Designing a minibinder for the Ras-associating domain of phospholipase C epsilon

The target is the Ras-associating domain of 1-phosphatidylinositol 4,5-bisphosphate phosphodiesterase epsilon-1 from Caenorhabditis elegans.

Target sequence: QIFVLRITGAFADETAITVHSESGSTVKTVMQQALLNAGKNADQVEEYVLIEESLPAPSGEDPIEQRVLPLNEPIMDAVACWNGSMRRFVLRKKGS

Starting binder sequence: SVSIKKLYKISERVGEILLDKVKDEKEKKKFAKIVKKNLKIIKKLKKPKEKQRALKLMNIIGNVAGDYFEKKDGTTVMALN

Predicted starting complex, target first:
């Protein structure tokens, strides 16, 4: 089974990147694919973190919850833990 | 490594999911033109050096669908089955 993931990042123009993922793909593999799809070097994956964060409430009242995803975690296990809550993926370069 | 043919199939399926969910006829026609135009270009790409262009075109379709779904119900992950 194939999933399509929307990854928002600190790339130029804040363009979202579409990444395809197979069942069992790790966070590291997804990050490498996102870098490749953005035209960057996938070998630089260790310079980045992938963050899952809650979507902003329209009012802005609720704090944004964030978790840095471990590289070896299967990404769909992380999504399964959302338990119906809506989150997004943010790819961020370390130190930015 | 993913082939251009696989990128086409993924892009085609994302477009189908988007168009199935959009109910407003004016929006559906607008999105259909974007999906069709970009899929036609991807289908013509064959050389390995053209893979990055295929990824960019897939991303155009993915962004149209992603913007729509995130705005409508916060969806950021789609199963393609």
């Amino acid at each position: 089974q194939i999933f399509v993931l929307r990854i928002t990042g600190a790339f130029a123009d804040e363009t979202a990147i579409t990444v395809h993922s197979e069942s069992g793909s790790t966070v590291k593999t997804v990050m490498q694919q996102a870098l490749l799809n953005a035209g960057k070097n996938a070998d630089q994956v260790e310079e980045y973190v992938l963050i899952e964060e809650s979507l902003p409430a329209p009012s802005g009242e609720d704090p944004i919850e964030q978790r840095v995803l471990p590289l070896n975690e299967p990404i769909m296990d992380a999504v399964a833990c959302w338990n119906g809550s809506m989150r997004r993926f943010v790819l961020r370069k370390k130190g930015s | 490594s993913v082939s251009i043919k696989k990128l086409y199939k993924i892009s085609e399926r994302v477009g189908e999911i988007l168009l199935d969910k959009v109910k407003d006829e004016k929006e559906k026609k607008k999105f259909a033109k974007i999906v069709k135009k970009n899929l036609k270009i991807i289908k013509k790409l064959k050389k390995p050096k053209e893979k990055q262009r295929a990824l960019k075109l897939m991303n155009i379709i993915g962004n149209v669908a992603g913007d729509y779904f995130e705005k409508k119900d916060g969806t950021t992950v789609m199963a393609l089955n």

Every structure and binding outcome here comes from computation rather than experiment.

1. What is the expected outcome of Lys6→Tyr/Gly66→Glu in the starting binder? Probably much weaker binding. In the binder's first helix, Lys6 gives up a salt bridge with target Glu22, and Tyr6 reaches target Ser25 and Thr29 instead. Glu66, in the third helix, pairs with target Arg6, but the binder shifts and loses contacts elsewhere, which may outweigh the new ones. The starting design remains the parent sequence, the best so far and the base for the next step.

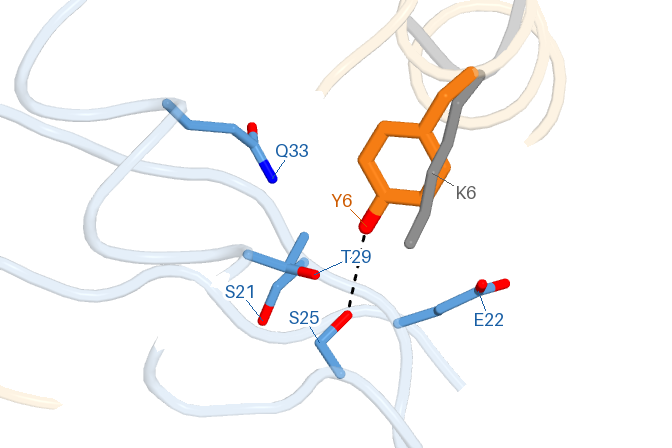
Lys6→Tyr near target Glu22, Ser25 and Thr29, with the old binder overlaid on the new pose, the old side chain gray, the new one orange and target residues blue. Only one of the repeated predictions is pictured each time, with dashes for its possible hydrogen bonds; the description keeps to bonds found in a majority of the models.

2. Relative to the parent sequence, would Met58→Ala/Asp67→Leu be expected to raise or lower binding? Lower it, most likely. Both sit in the third helix. Met58 only grazes target Thr18 and Asn37, and alanine loses even that. Leucine cannot replace Asp67's salt bridge with target Arg6, plausibly the greater cost. Neither mutation is kept.

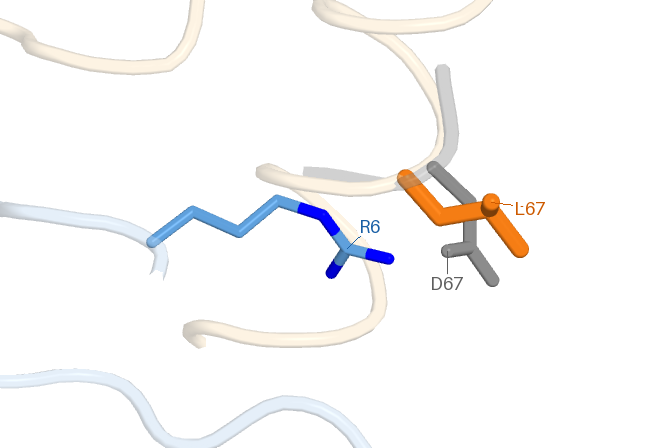
Asp67→Leu beside target Arg6.

3. What's the verdict on Gly66→Phe/Met78→Ile? No real change in predicted binding. Where glycine hardly reaches the target, Phe66 lies against its Val4, Leu5, Arg6 and Thr18. Ile78, in the binder's strand, keeps the backbone hydrogen bond to target Val4 and adds packing. However, binder Val2, Lys6 and Ile10 lose hold of target His20 and Glu22, perhaps cancelling the gains. The parent sequence stands.

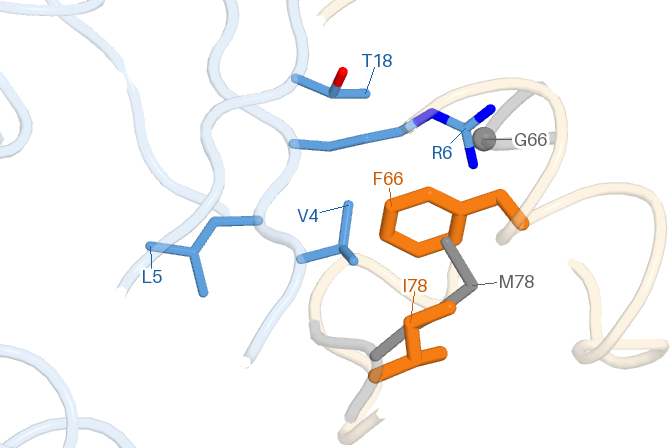
Gly66→Phe/Met78→Ile with target Val4, Leu5, Arg6 and Thr18.

4. Say we put Lys30→Glu/Met58→Phe into the binder: gain, loss or no real change? A predicted gain in binding. Position 30, in the second helix, has no lasting target contact with either residue. Phe58 turns methionine's glancing touch into packing against target Thr18 and Val19, although binder Asn59 slips off target Ile17. A broad, rigid ring covering the target's strand is the likelier source of the gain. Both mutations enter the parent sequence.

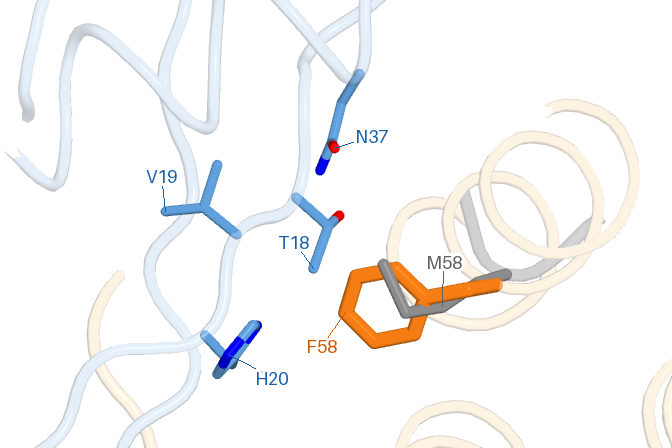
Met58→Phe near target Thr18, Val19, His20 and Asn37.

5. What should we expect from Gly66→Phe/Ala79→Val? Weaker predicted binding. Val79, in the strand, keeps alanine's contact with target Phe3 and adds target Gln1. Phe66 covers the same patch as in step 3, and again the binder's N-terminal contacts with target His20 and Glu22 disappear. The added packing apparently fails to cover that cost, and the pair is dropped.

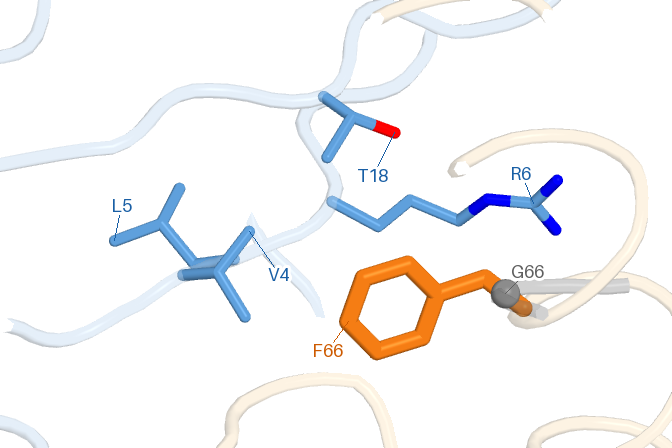
Gly66→Phe with target Val4, Leu5, Arg6 and Thr18.

6. Would Glu70→Asp/Asp73→Val raise or lower binding? The prediction is far lower. The shorter Asp70, in the third helix, still pairs with target Arg6, while Val73 loses the loop aspartate's faint touch on target Met86. Binder Lys6 also loses its salt bridge, and Phe58 trades target Val19 for Val4. These changes do not clearly explain so large a fall. Neither mutation stays.

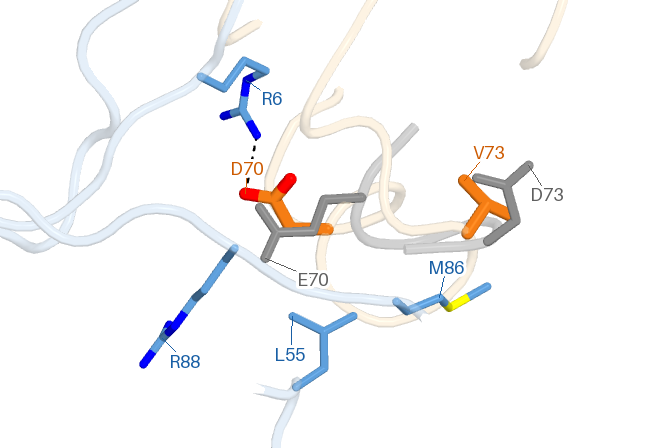
Glu70→Asp/Asp73→Val near target Arg6, Leu55, Met86 and Arg88.

7. How does Leu55→Tyr/Leu80→Asn fare? Unfavorably, with much weaker computed binding. In the third helix, Tyr55 swaps packing on target Leu36 for a hydrogen bond to target Gln33. Near the binder's C-terminus, Asn80 keeps the backbone bond to target Ile2 but loses leucine's packing against Ile2 and Val4. Both sites surrender nonpolar contact, a likely reason for the loss, and both leucines are retained.

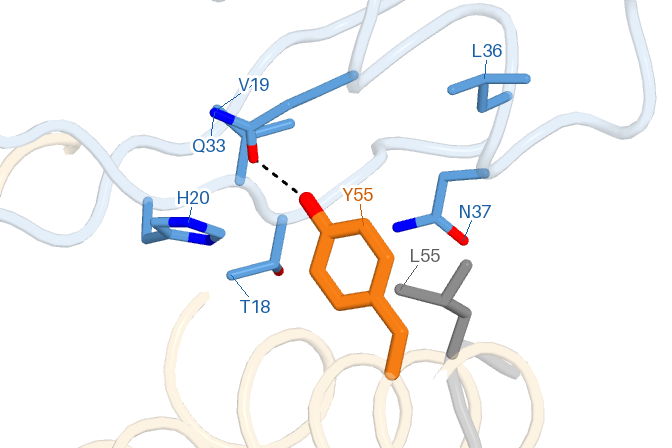
Binder Leu55→Tyr near target Gln33, Leu36 and Asn37.

8. Suppose we introduce Gln52→Glu/Val77→Ala: gain, loss or neither? A large predicted loss. Val77, in the binder's strand, nestles among target Phe3, Leu5, Met76, Val79 and Trp82. Alanine reaches only Trp82, probably leaving this hydrophobic pocket underfilled. In the third helix, Glu52 loses glutamine's hydrogen bond to the backbone of target Leu36, and Asn59's backbone bonds go too. Either mutation could be responsible, and both are discarded.

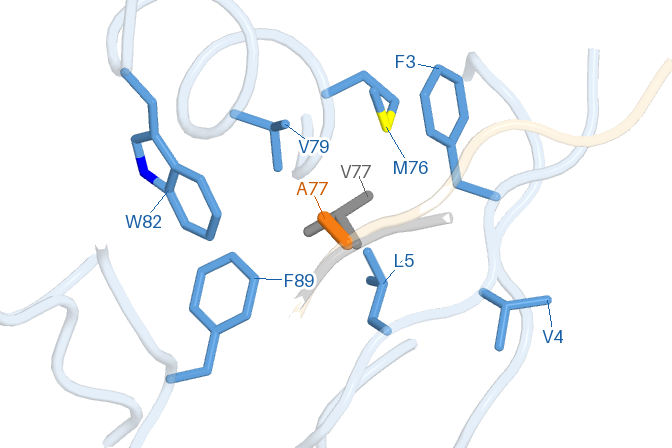
Val77→Ala among target Phe3, Leu5, Met76, Val79 and Trp82.

9. What is the expected outcome of Glu70→Asn/Val77→Leu? Probably greatly diminished binding. Neutral Asn70 loses the salt bridge with target Arg6. Leu77, though larger than valine, touches only Phe3 and Met76 in the target's pocket, and neighboring binder Thr76 loses its backbone pairing with target Arg6. This suggests that shape matters here as well as hydrophobicity. The parent sequence is unchanged.

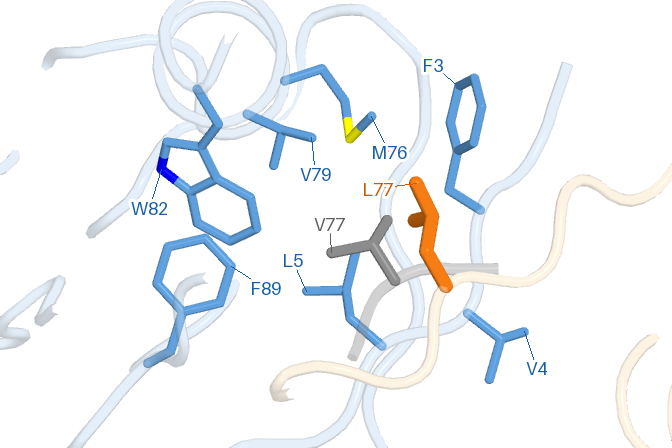
Val77→Leu among target Phe3, Leu5, Met76, Val79 and Trp82.

10. Should Asn59→Tyr/Val77→Tyr raise or lower binding? Lower it sharply, by the prediction. Asn59's small amide links the third helix to the target backbone at Ala16 and Thr18, whereas tyrosine reaches target Gln33 and Asn37 instead. Tyr77 keeps part of the pocket but loses target Phe3 and Met76. Other third-helix contacts vanish too, as though the bulky rings unseat the binder. Neither is adopted.

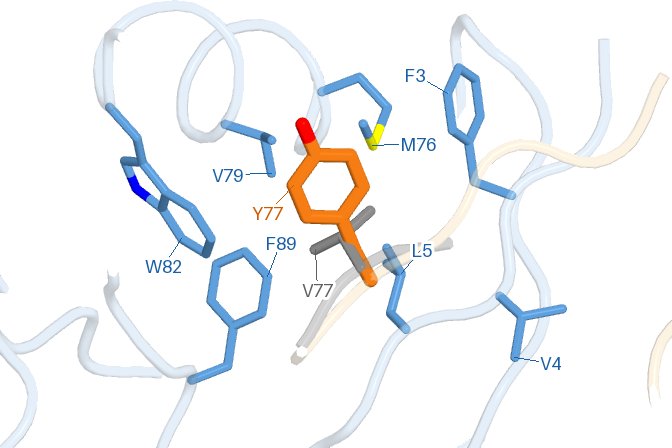
Val77→Tyr among target Phe3, Leu5, Met76, Val79 and Trp82.

11. What's the verdict on Val22→Thr/Gly66→Phe? Much weaker predicted binding. Binder loop position 22 makes no stable target contact before or after. Phe66 finds its usual patch and adds a backbone hydrogen bond to target Arg6, but the contacts with target His20 and Glu22 are lost again. Step 3 tolerates that same loss, so contacts alone do not explain the size of this drop. The pair is set aside.

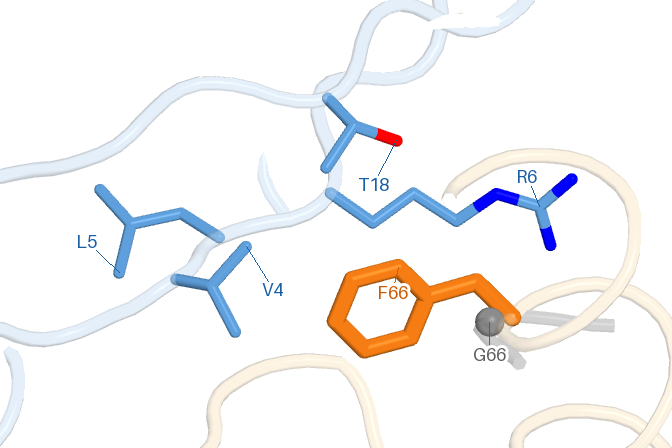
Gly66→Phe beside target Val4, Leu5, Arg6 and Thr18.

12. Say we introduce Val35→Ile/Gly66→Phe: gain, loss or no real change? A predicted gain. Position 35, in the second helix, stays off the target. Phe66 again fills the space over target Val4, Leu5, Arg6 and Thr18, and this time the binder's N-terminal contacts survive, which may be what lets the ring pay off. Binder Asn59 and Asn63 also gain hydrogen bonds to target Glu14 and Arg6, respectively. Both mutations join the parent sequence.

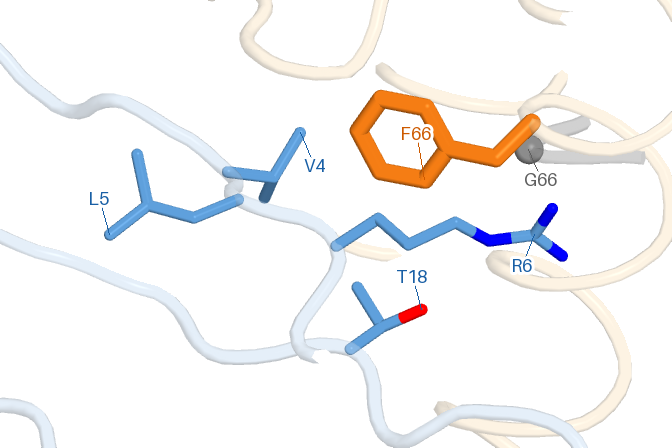
Gly66→Phe against target Val4, Leu5, Arg6 and Thr18.

13. What should we expect from Phe66→Arg/Glu70→Phe? Far weaker predicted binding. The binder cannot be placed reliably, so its new contacts are unknown. The mutations remove Phe66's ring and Glu70's salt bridge with target Arg6, and a positive charge at 66 would plausibly repel that arginine. The parent sequence stands.

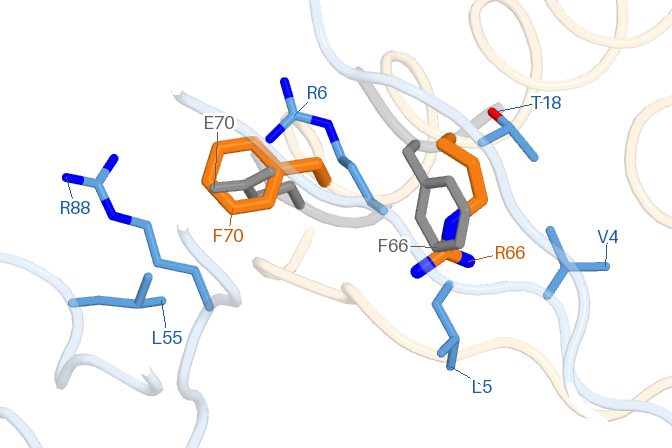
Phe66→Arg/Glu70→Phe with target Val4, Arg6, Thr18 and Leu55.

14. Relative to the parent sequence, would Phe66→Tyr/Asp67→Asn be expected to raise or lower binding? Lower it, most likely. Tyr66 gains a hydrogen bond to the backbone of target Val4 but stops packing against Thr18. Asn67 reduces a salt bridge with target Arg6 to a neutral hydrogen bond. As in step 2, losing this charge may hurt, though neither step isolates it. Both mutations are dropped.

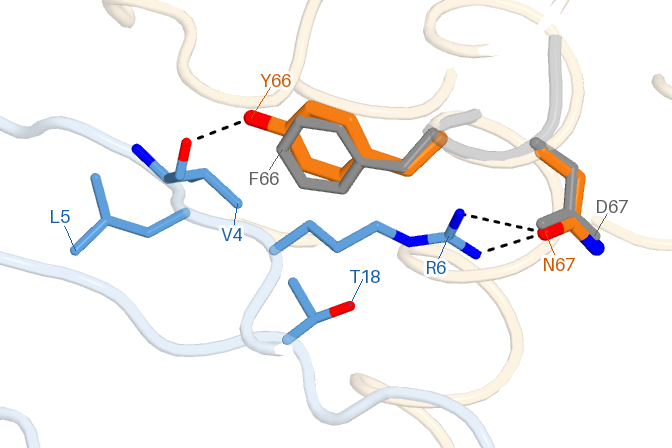
Phe66→Tyr/Asp67→Asn with target Val4, Leu5, Arg6 and Thr18.

15. How does Ile35→Val/Phe69→Leu fare? Computed binding is about the same. Neither position 35 nor third-helix position 69 holds the target, before or after, and the loss of binder Asn59's bond to target Ala16 and of Met78's packing is tolerated. Since valine can return without evident cost, Phe66 looks the likelier contributor in step 12. The parent sequence keeps Ile35 and Phe69.

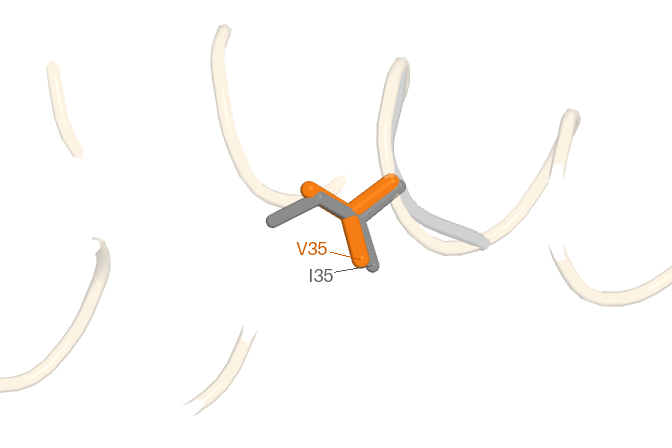
Ile35→Val, with no target residue near enough to draw.

16. Suppose we make Arg53→Glu/Ala79→Lys: gain, loss or neither? No real change is predicted. The charge reversal at 53 falls on a third-helix site that does not engage the target. Lys79 still rests against target Phe3 and also reaches Gln1, so this strand position seems to have room for a longer side chain without rewarding it. Neither mutation is carried forward.

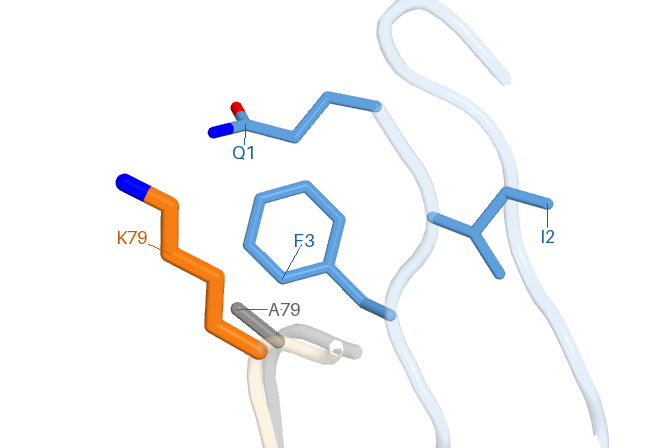
Ala79→Lys beside target Gln1, Ile2 and Phe3.

17. What is the expected outcome of Asn63→Asp/Met78→Ile? Probably unchanged binding. In the third helix, Asp63 forms a salt bridge with target Arg6 in place of hydrogen bonds to Arg6 and the Ala16 backbone. Binder Asn59 loses much of its network, possibly offsetting the new charge pair. Ile78 matches methionine's backbone bond and packing with target Val4. The parent sequence stays as it is.

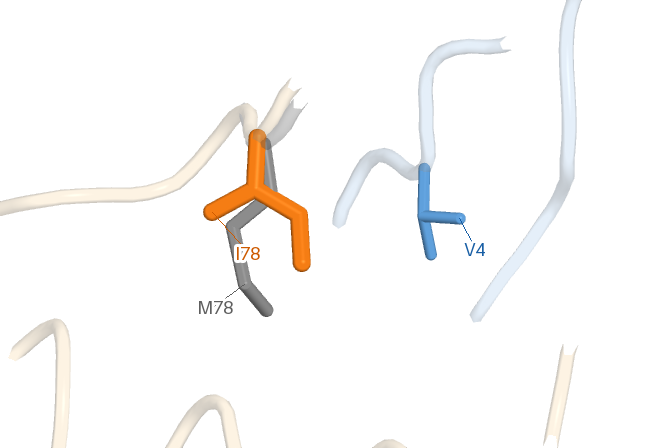
Met78→Ile beside target Val4.

18. Would Phe58→Leu/Phe66→Trp raise or lower binding? It is predicted to fall steeply. Phe58 now spans target Val4 and Thr18, while leucine reaches only Thr18. Trp66 keeps most of phenylalanine's packing and hydrogen-bonds to target Thr18, but binder Gln52, Asn59 and Asn63 all lose hydrogen bonds. Too little bulk at 58, too much at 66, or both may disturb the helix's fit. Both phenylalanines stay.

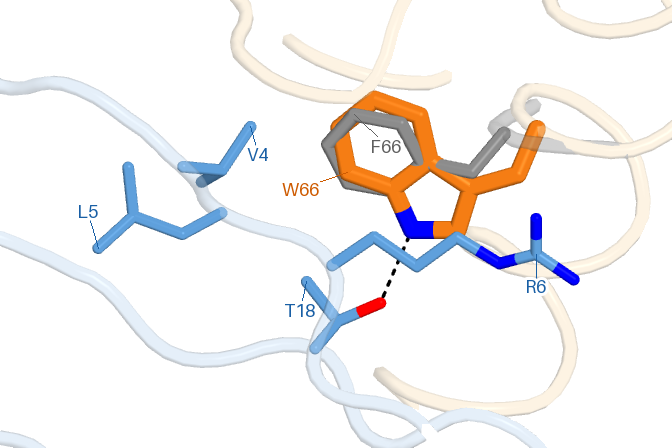
Phe66→Trp with target Val4, Leu5, Arg6 and Thr18.

19. What's the verdict on Asn59→Pro/Phe66→Asn? Far weaker predicted binding, with no trustworthy placement from which to read contacts. Proline tends to break helices and cannot supply Asn59's hydrogen bonds to target Glu14, Ala16 and Thr18. A small, polar Asn66 is also unlikely to replace the ring's packing. Neither is kept.

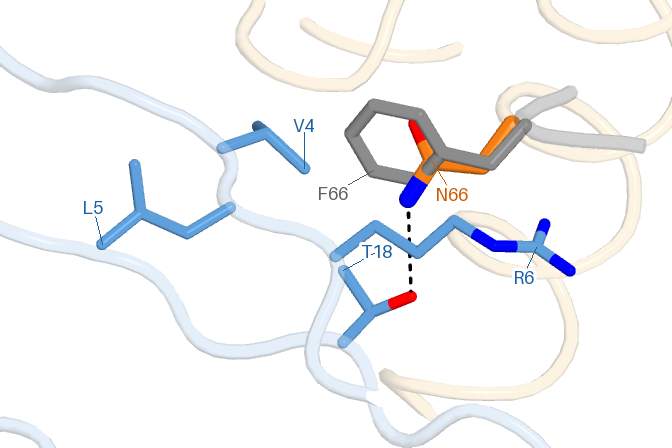
Phe66→Asn with target Val4, Leu5, Arg6 and Thr18.

The best design is the parent sequence from step 12. It carries Lys30→Glu/Val35→Ile/Met58→Phe/Gly66→Phe and is predicted to bind far better than the starting binder.

Final sequence: SVSIKKLYKISERVGEILLDKVKDEKEKKEFAKIIKKNLKIIKKLKKPKEKQRALKLFNIIGNVAFDYFEKKDGTTVMALN

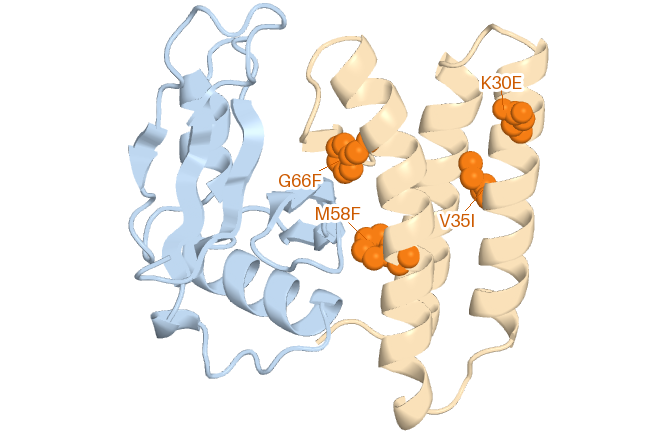
The final complex, with the target pale blue, the binder pale orange and side chains that differ from the start as orange spheres.

The predictions favor a binder that pairs its backbone with the target's Ile2 to Arg6 strand through positions 76, 78 and 80. They prefer valine at 77, in the pocket lined by target Leu5, Met76, Val79 and Trp82, and leucine at 80, against target Ile2 and Val4. Binder positions 78 and 79 appear more permissive.

Along the binder's third helix, they favor leucine at 55 and phenylalanines at 58 and 66, the rings covering target Val4 and Thr18. Amides at 52 and 59 bond to the target backbone, while Asp67, Glu70 and either asparagine or aspartate at 63 engage target Arg6. Phe66 accompanies a gain only when binder Val2, Lys6 and Ile10 keep their hold on target His20 and Glu22.

The predictions disfavor resizing Val77, replacing Asn59 with tyrosine or proline, removing the acids near target Arg6, and trading nonpolar packing for polar groups. Because the mutations come in pairs, these single-position preferences remain inferences.